Designing a nanobody against a GIY-YIG domain-containing protein

The target is a GIY-YIG domain-containing protein from the Patescibacteria group, possibly a single domain of it: MFYIYILKSKKDNNLYIGSTNNLKRRFFEHNEGGVYSTKDRRPLVLIYYEAYKSESDARHREHNLKLRSKALAQLRKRIVDSLNFNPPSRKS

The starting nanobody, numbered sequentially along its chain: QVQLVESGGGLVQAGGSLRLSCAASGSTLSKYFMGWYRQAPGKQRDFLAVITDDGSTSYADSVKGRFTISRDNAKNTAYLQMNSLKVEDTAVYYCAAFTFENIRFRYWGQGTQVTVSS

In silico complex, binder last:
């Protein structure tokens, strides 16, 4: 399976949209500081993902969510509670 | 709740190999990510390798191709195979356990010393 995912930065409250073939590994990499674009935006919370059989379908969806404001706006209407999710930031 | 014990450290010559083990007790590791880290004197603890609960791996660039992380859930143990060791690999090696759901909370072992001589 191929995934698109949305992270929310607890530091800046802005979103990050990406794709991967392994969601758990990629989420770890973001929070460990192994992803240049998000290393200074940690901690990151996974708030949404979609799974596709086809890599090309996942990449097309990622592109539309990143570059087409209508696609992201429609998704934001479906995931209001997820967008407002705010777990504790301290280590447990 | 989870206790981790590293073993397999010691003195090894440069170019040699060593296998570290991390045995867990108090809980099964099947839902945990397992990570290996190291800390040289006076330095910060550095990430080396992770294995997810579903078996996917990621490595720091400094060890990629030389180190291999693995797990045996039946033995409740994670491993770090270290090949082509260099003097700069000399450090205390730590294993860590954490979940996807609480990725920032880490259980740590006590560490095992690895010393690479030239």
């Amino acid at each position: 399976m191929f995934y698109i995912y949305i992270l929310k930065s607890k530091k800046d409250n802005n979103l990050y949209i990406g794709s991967t073939n392994n969601l758990k590994r990629r989420f770890f990499e973001h929070n460990e500081g192994g992803v240049y674009s998000t290393k200074d935006r940690r901690p990151l919370v996974l708030i949404y993902y979609e799974a596709y059989k086809s890599e090309s379908d996942a990449r097309h969806r990622e592109h539309n969510l990143k570059l087409r404001s209508k696609a992201l706006a429609q998704l934001r209407k479906r995931i209001v509670d997820s967008l407002n999710f705010n777990p504790p930031s301290r280590k447990s | 709740q989870v206790q981790l014990v590293e073993s397999g450290g010691g003195l090894v010559q440069a170019g040699g190999s060593l296998r570290l083990s991390c045995a867990a007790s108090g809980s099964t590791l099947s839902k945990y990510f397992m990570g290996w880290y190291r800390q040289a004197p006076g330095k910060q603890r550095d990430f080396l390798a992770v294995i997810t609960d579903d078996g996917s791996t990621s490595y720091a660039d400094s060890v990629k191709g030389r180190f291999t992380i693995s797990r045996d859930n039946a033995k409740n143990t994670a491993y770090l195979q270290m090949n082509s060791l260099k003097v700069e690999d000399t450090a205390v090696y730590y294993c860590a356990a954490f979940t996807f759901e609480n990725i920032r909370f880490r259980y740590w072992g006590q560490g095992t010393q690895v010393t690479v001589s030239s």

All structures and binding outcomes here are computed predictions, not measurements.

1. With the starting nanobody as the reference, what happens when F33W in CDR1 is combined with T57P in CDR2? Predicted affinity increases, and this design becomes the reference. F33 lay against the target's K24 and F28, and the larger tryptophan also reaches R25 on the same helix. T57 only grazed R25, whereas P57 hydrogen-bonds to it through the backbone. The pose shifts, bringing the binder's F47 and A60 against target G34 but costing D53 its salt bridge with target K24. Broader coverage of the helix may explain the gain, though neither replacement can be credited alone.

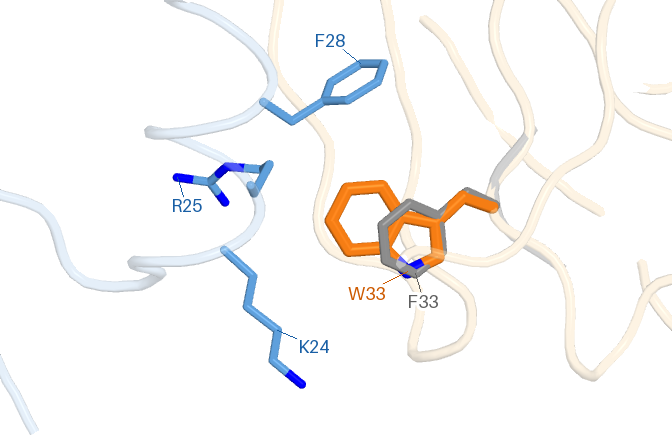
F33W beside target K24, R25 and F28, with the old binder laid onto the new pose, the old side chain gray, the new one orange and target residues blue. Only one of the repeated predictions is pictured each time, with dashes for its possible hydrogen bonds; a bond that most other predictions lack is treated as absent in the text.

2. How does the binder fare with arginines in CDR2, through S56R/S58R? The modelled interaction gets much weaker, and no reliable pose emerges. S56 hydrogen-bonded to the target's N22 and R25, while S58 touched R25 and hydrogen-bonded to E29. Long, positive side chains probably crowd this patch and repel R25.

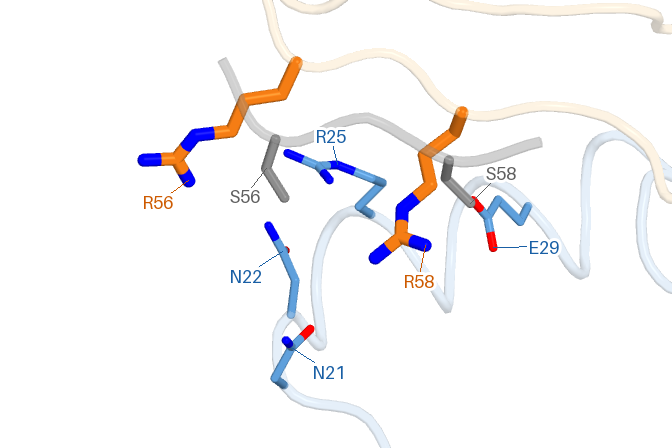
S56R and S58R with target N21, N22, R25 and E29.

3. What does S58N in CDR2 do together with F98Q in CDR3? Predicted affinity decreases sharply. The binder cannot be placed with confidence, so only the old contacts offer clues. Asparagine may not reproduce the short hydrogen bond from S58 to target E29, and polar glutamine replaces a ring that rested on target F28.

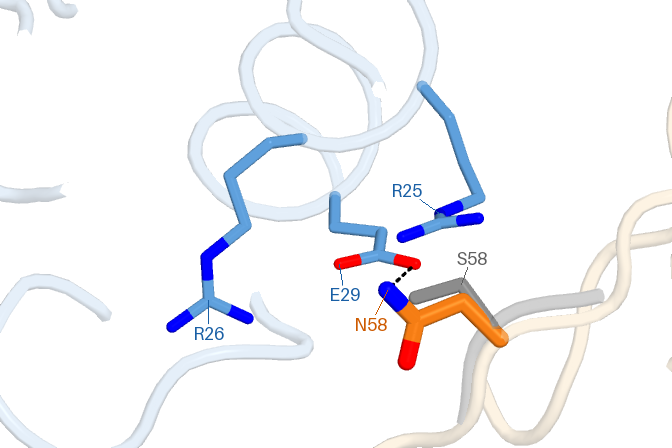
S58N with target R25, R26 and E29.

4. What follows from F98E/R104S, both in CDR3? A large decrease in predicted affinity follows, with the pose left uncertain. R104S removes a positive charge from beside the target's R90, which might seem helpful. F98E, however, puts a negative charge where a ring met the nonpolar target F28, and burying that charge would probably be costly.

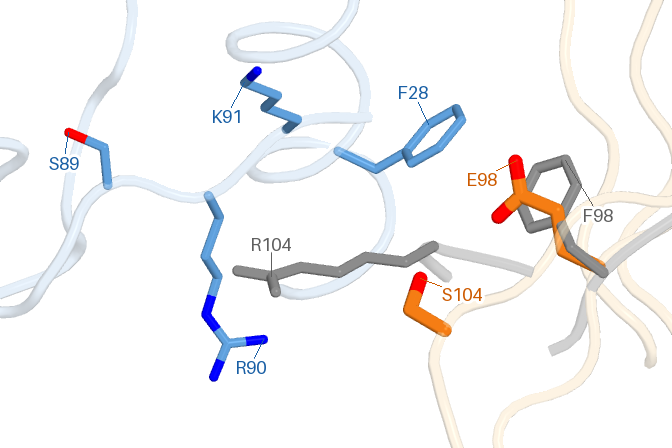
F98E and R104S laid onto the earlier design's pose, with target F28, S89, R90 and K91.

5. How does the CDR3 pair E101T/R104L compare with the reference? The modelled interaction gets weaker. E101 brushed the target's K24 and R104 sat near its R90, but neither new residue keeps a stable contact. Removing the like-charge pairing brings no net benefit, and these sparse contacts do not explain the loss.

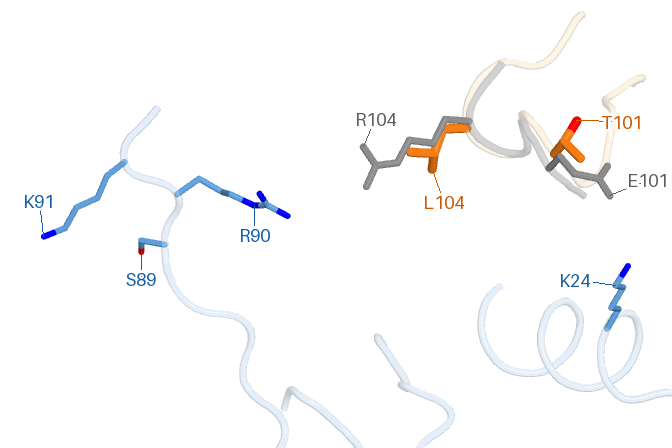
E101T and R104L with target K24, S89, R90 and K91.

6. What is the effect of S58R in CDR2 alongside F98A in CDR3? Predicted affinity decreases steeply, and the model finds no convincing placement. Arginine replaces the small serine that bonded to target E29, while alanine removes the ring that met target F28. As in design 2, bulk and positive charge near target R25 are plausible culprits, though F98A may contribute.

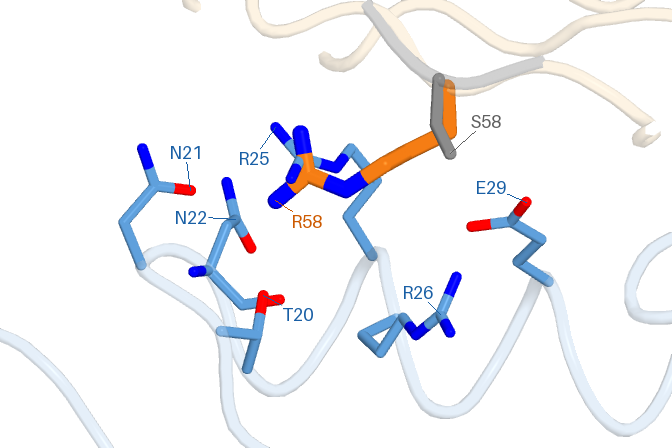
S58R laid onto the earlier design's pose, with target residues including N22, R25 and E29.

7. Where does I103L/R106S, in CDR3, leave the binder? Its modelled interaction is much weaker. Leucine leans on the target's F28 as isoleucine did, but S106 loses the salt bridge that arginine made with target E32. Serine is too short to span that gap and has no charge, making it the likelier cause, although the leucine's different shape could also matter.

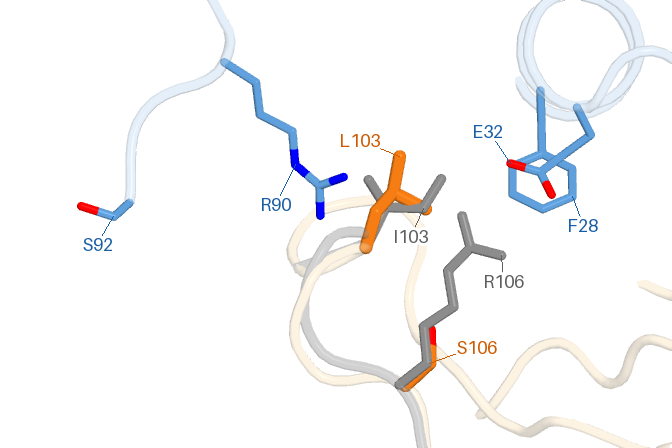
I103L and R106S with target F28, E32, R90 and S92.

8. What comes of pairing Y59N in CDR2 with F98G in CDR3? Predicted affinity is essentially unchanged, and the reference stays. Y59 skimmed the target's E29 and G34, and N59 skims only E29. G98 and the binder's I103 both lose touch with target F28, and the salt bridge from R106 to target E32 disappears. In exchange, the binder's F105 settles on F28, F47 on E29 and V50 on R25, while D61 no longer sits close to the like-charged E29. This rearrangement seems to compensate, so F98 and the R106 bridge are not indispensable in every setting.

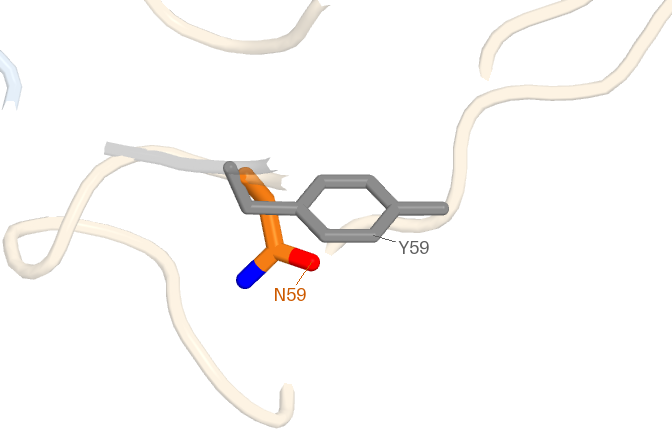
Y59N, with no target residue close enough to be drawn.

9. Which way does F100K/R104E in CDR3 move the prediction? The modelled interaction gets weaker. E104 turns the like-charge pairing with target R90 into a salt bridge, but K100 loses the contact that phenylalanine had with target K24. A ring can lie along a lysine's hydrocarbon stem, whereas another lysine would tend to repel it, and that loss may outweigh the new bridge.

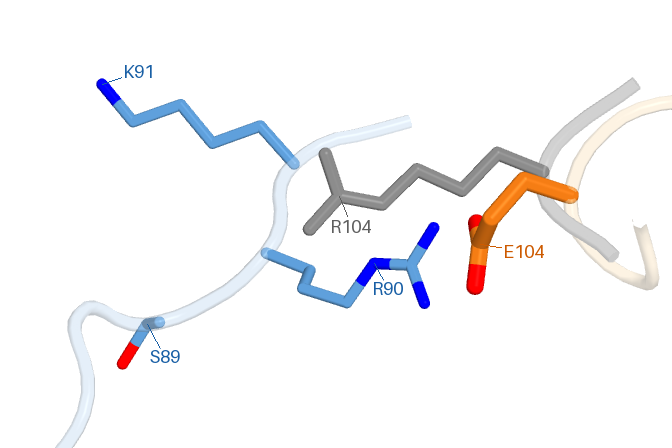
R104E with target S89, R90 and K91.

10. What happens with S56D/Y59P in CDR2? Predicted affinity increases, and this design takes over as the reference, retaining W33 and P57. Like serine, D56 hydrogen-bonds to the target's N22, but it also nestles against N22 and R25 and forms a salt bridge with R25. P59 gives up the tyrosine's faint contacts, and the binder's D61 is no longer close to the like-charged target E29. The complementary charge at 56 is the most evident explanation, although the proline may help by shaping the backbone.

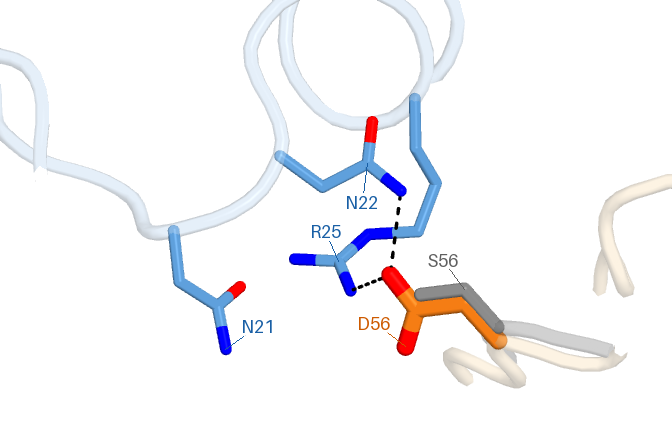
S56D with target N21, N22 and R25.

11. How does this reference respond to S58T in CDR2 with E101G in CDR3? Its modelled interaction gets weaker. T58 touches the target's R25 and E29, but hydrogen-bonds to R25 where serine bonded to E29. G101 drops a light contact with target K24, and the binder's R104 stops resting on target R90. Even an added methyl group may disturb position 58, though glycine could also loosen CDR3.

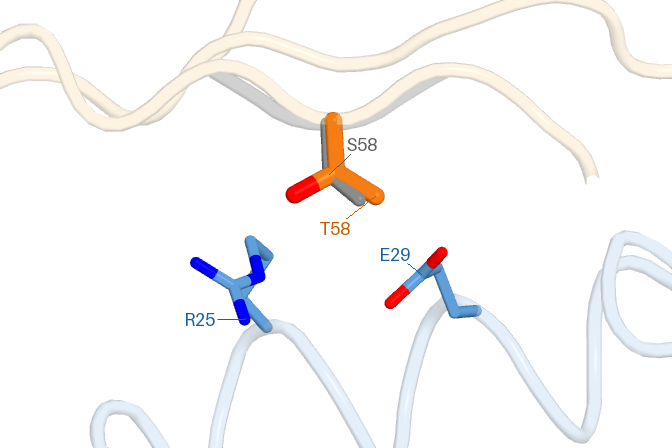
S58T with target R25 and E29.

12. What results from exchanging CDR3 rings through F98S/F100I? There is a large decrease in predicted affinity. S98 no longer holds target F28, nor I100 target K24. The binder's I103, Y37 and D56 also lose packing with target F28, E32 and N22, respectively. F105 moves onto F28, as in design 8, but here that apparently cannot offset the wider losses.

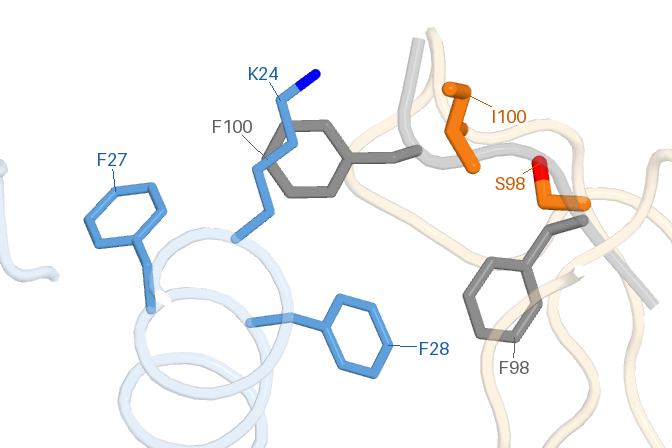
F98S and F100I with target K24, F27 and F28.

13. What about F100N/R106K, also in CDR3? Predicted affinity decreases. K106 preserves the salt bridge with target E32 and adds contact with F28, but N100 only grazes target K24. In CDR2, V50 gains contact with target R25 while D56 loses packing with N22. With the bridge intact, the missing ring at 100 is the more plausible cause.

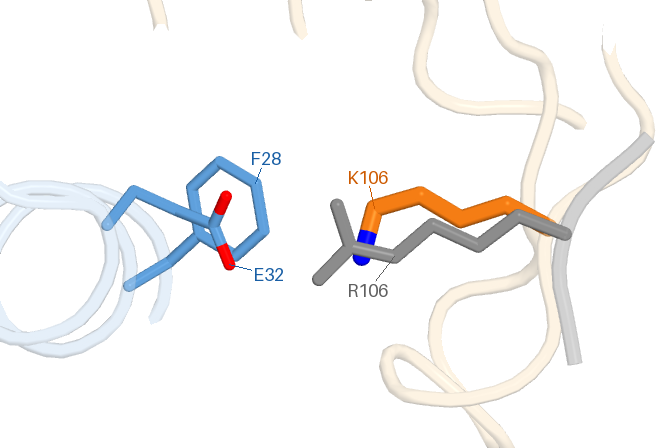
R106K with target F28 and E32.

14. How does S58R in CDR2 work out with R104Y in CDR3? The modelled interaction becomes far weaker. R58 touches the target's R25 and E29, but loses the hydrogen bond to E29 and brings its charge close to R25, supporting the repulsion suspected earlier. In the present reference, R104 rests on target R90 and hydrogen-bonds to its backbone despite their like charges. Y104 keeps the contact without that bond, so both replacements may hurt.

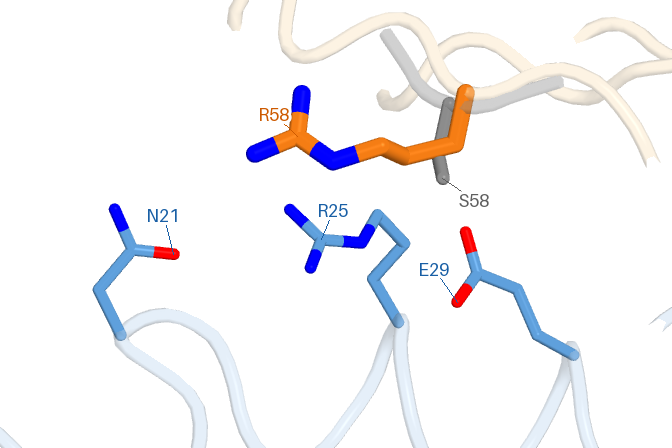
S58R with target N21, R25 and E29.

15. What is the outcome of T52S in CDR2 plus F98Y in CDR3? Predicted affinity decreases greatly. T52 pressed against the target's R25, whereas serine, lacking its methyl group, merely brushes N22. Y98 still meets target F28, but the framework's Y37 loses packing with target E32. The tyrosine's hydroxyl may be awkward to accommodate, though the contacts only partly explain so large a drop.

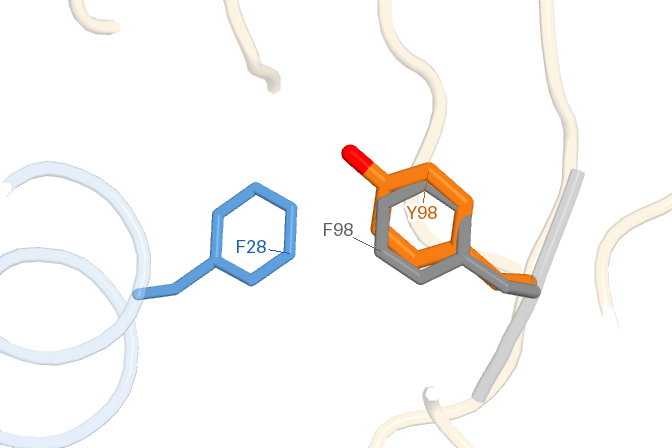
F98Y with target F28.

16. What does the CDR3 combination F98L/R106S do? It makes the modelled interaction weaker. Leucine keeps a nonpolar contact with target F28, while S106 again forfeits the salt bridge with target E32. The binder's F47 and V50 gain contacts along the helix, but D56 and R104 lose packing with target N22 and R90. The added contacts seem insufficient to cover these losses.

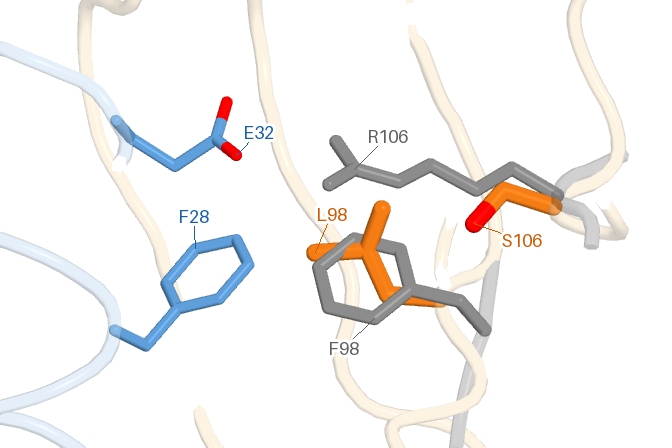
F98L and R106S with target F28 and E32.

17. How does the binder do with R104W/R106N in CDR3? Predicted affinity decreases by a wide margin. W104 lies against the target's R90 without the arginine's hydrogen bond to its backbone, and neutral N106 makes no lasting contact in place of the bridge to target E32. The ring's packing apparently cannot replace those polar interactions.

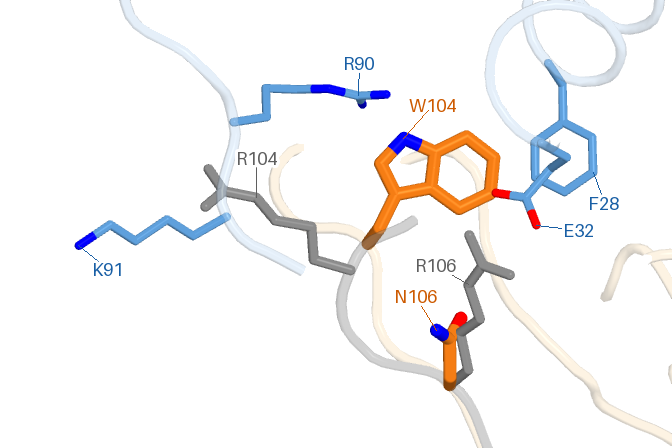
R104W and R106N with target F28, E32, R90 and K91.

18. What follows when S58V in CDR2 joins F100M in CDR3? The modelled interaction gets much weaker, and no dependable pose is found. Valine lacks the hydroxyl with which serine could bond to target E29, and flexible methionine replaces the flat ring that lay along target K24. Either change could be responsible.

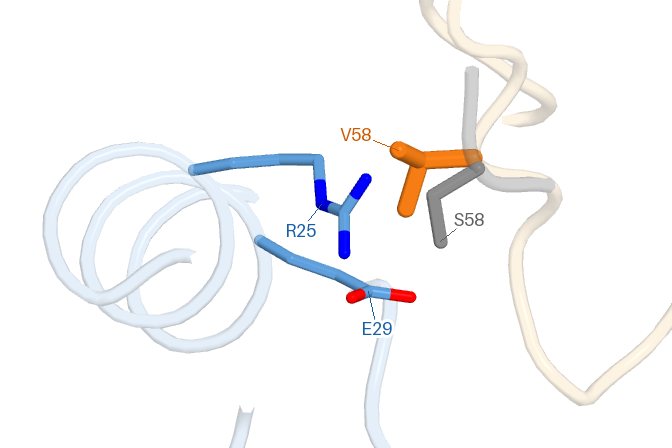
S58V with target R25 and E29.

19. What happens if W33F/D56S restores the starting residues at these CDR1 and CDR2 positions? Predicted affinity decreases. Where W33 covered the target's K24, R25 and F28, F33 only skims K24. S56 hydrogen-bonds to target N22 and R25 but lacks the aspartate's packing and salt bridge. Both prolines remain, so W33 and D56 are valuable as a pair, though their separate shares are unknown.

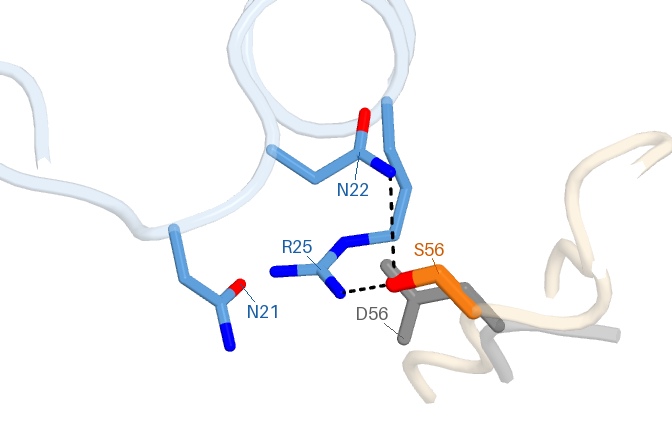
D56S with target N21, N22 and R25.

The best overall is design 10, which carries F33W/S56D/T57P/Y59P. Its predicted affinity is far higher than the starting nanobody's, and its interface is modelled with confidence.

Its sequence is: QVQLVESGGGLVQAGGSLRLSCAASGSTLSKYWMGWYRQAPGKQRDFLAVITDDGDPSPADSVKGRFTISRDNAKNTAYLQMNSLKVEDTAVYYCAAFTFENIRFRYWGQGTQVTVSS

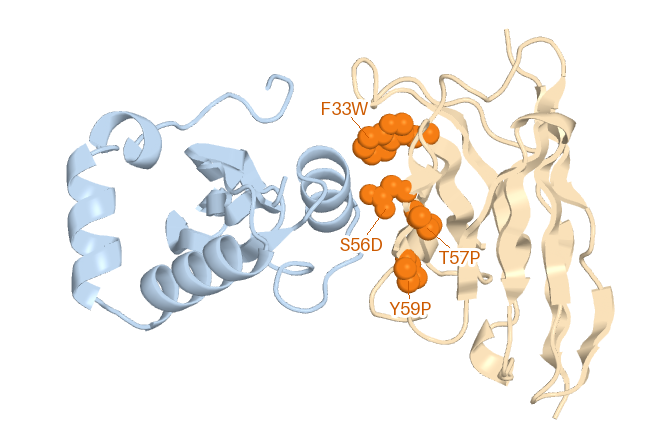
The whole final complex, with the target pale blue, the binder pale orange and the side chains that differ from the start as orange spheres.

Against this target, the predictions favor a binder that covers the helix face running from K24 to E32. Target F28 is the nonpolar center, met by the binder's W33, F47, V50, F98 and I103. A large aromatic residue suits binder position 33, where it also spans target K24 and R25, and phenylalanine suits 100, alongside K24. Phenylalanine is the safest choice at 98, although glycine is tolerated in a design whose contacts rearrange.

Around that center, the predictions favor matched polar groups. The binder's D56 pairs with target R25 and N22, T52 rests on R25, and the small S58 hydrogen-bonds to E29. Target E32 takes a hydrogen bond from the framework's Y37 and a salt bridge from R106. At the edges, R104 bonds to the backbone of target R90, and framework residues 60 to 62 meet the target loop from G34 to Y36. Prolines at 57 and 59 are compatible with this fit, though their own contributions are unresolved.

The predictions argue against positive charge near target R25, anything larger than serine at binder position 58, losing the ring at 100, and neutral residues at 106. Every design that replaces R104 also has lower predicted affinity, so a like-charge pairing is not reason enough to remove a residue. Because the replacements all come in pairs, these preferences are inferences from recurring patterns.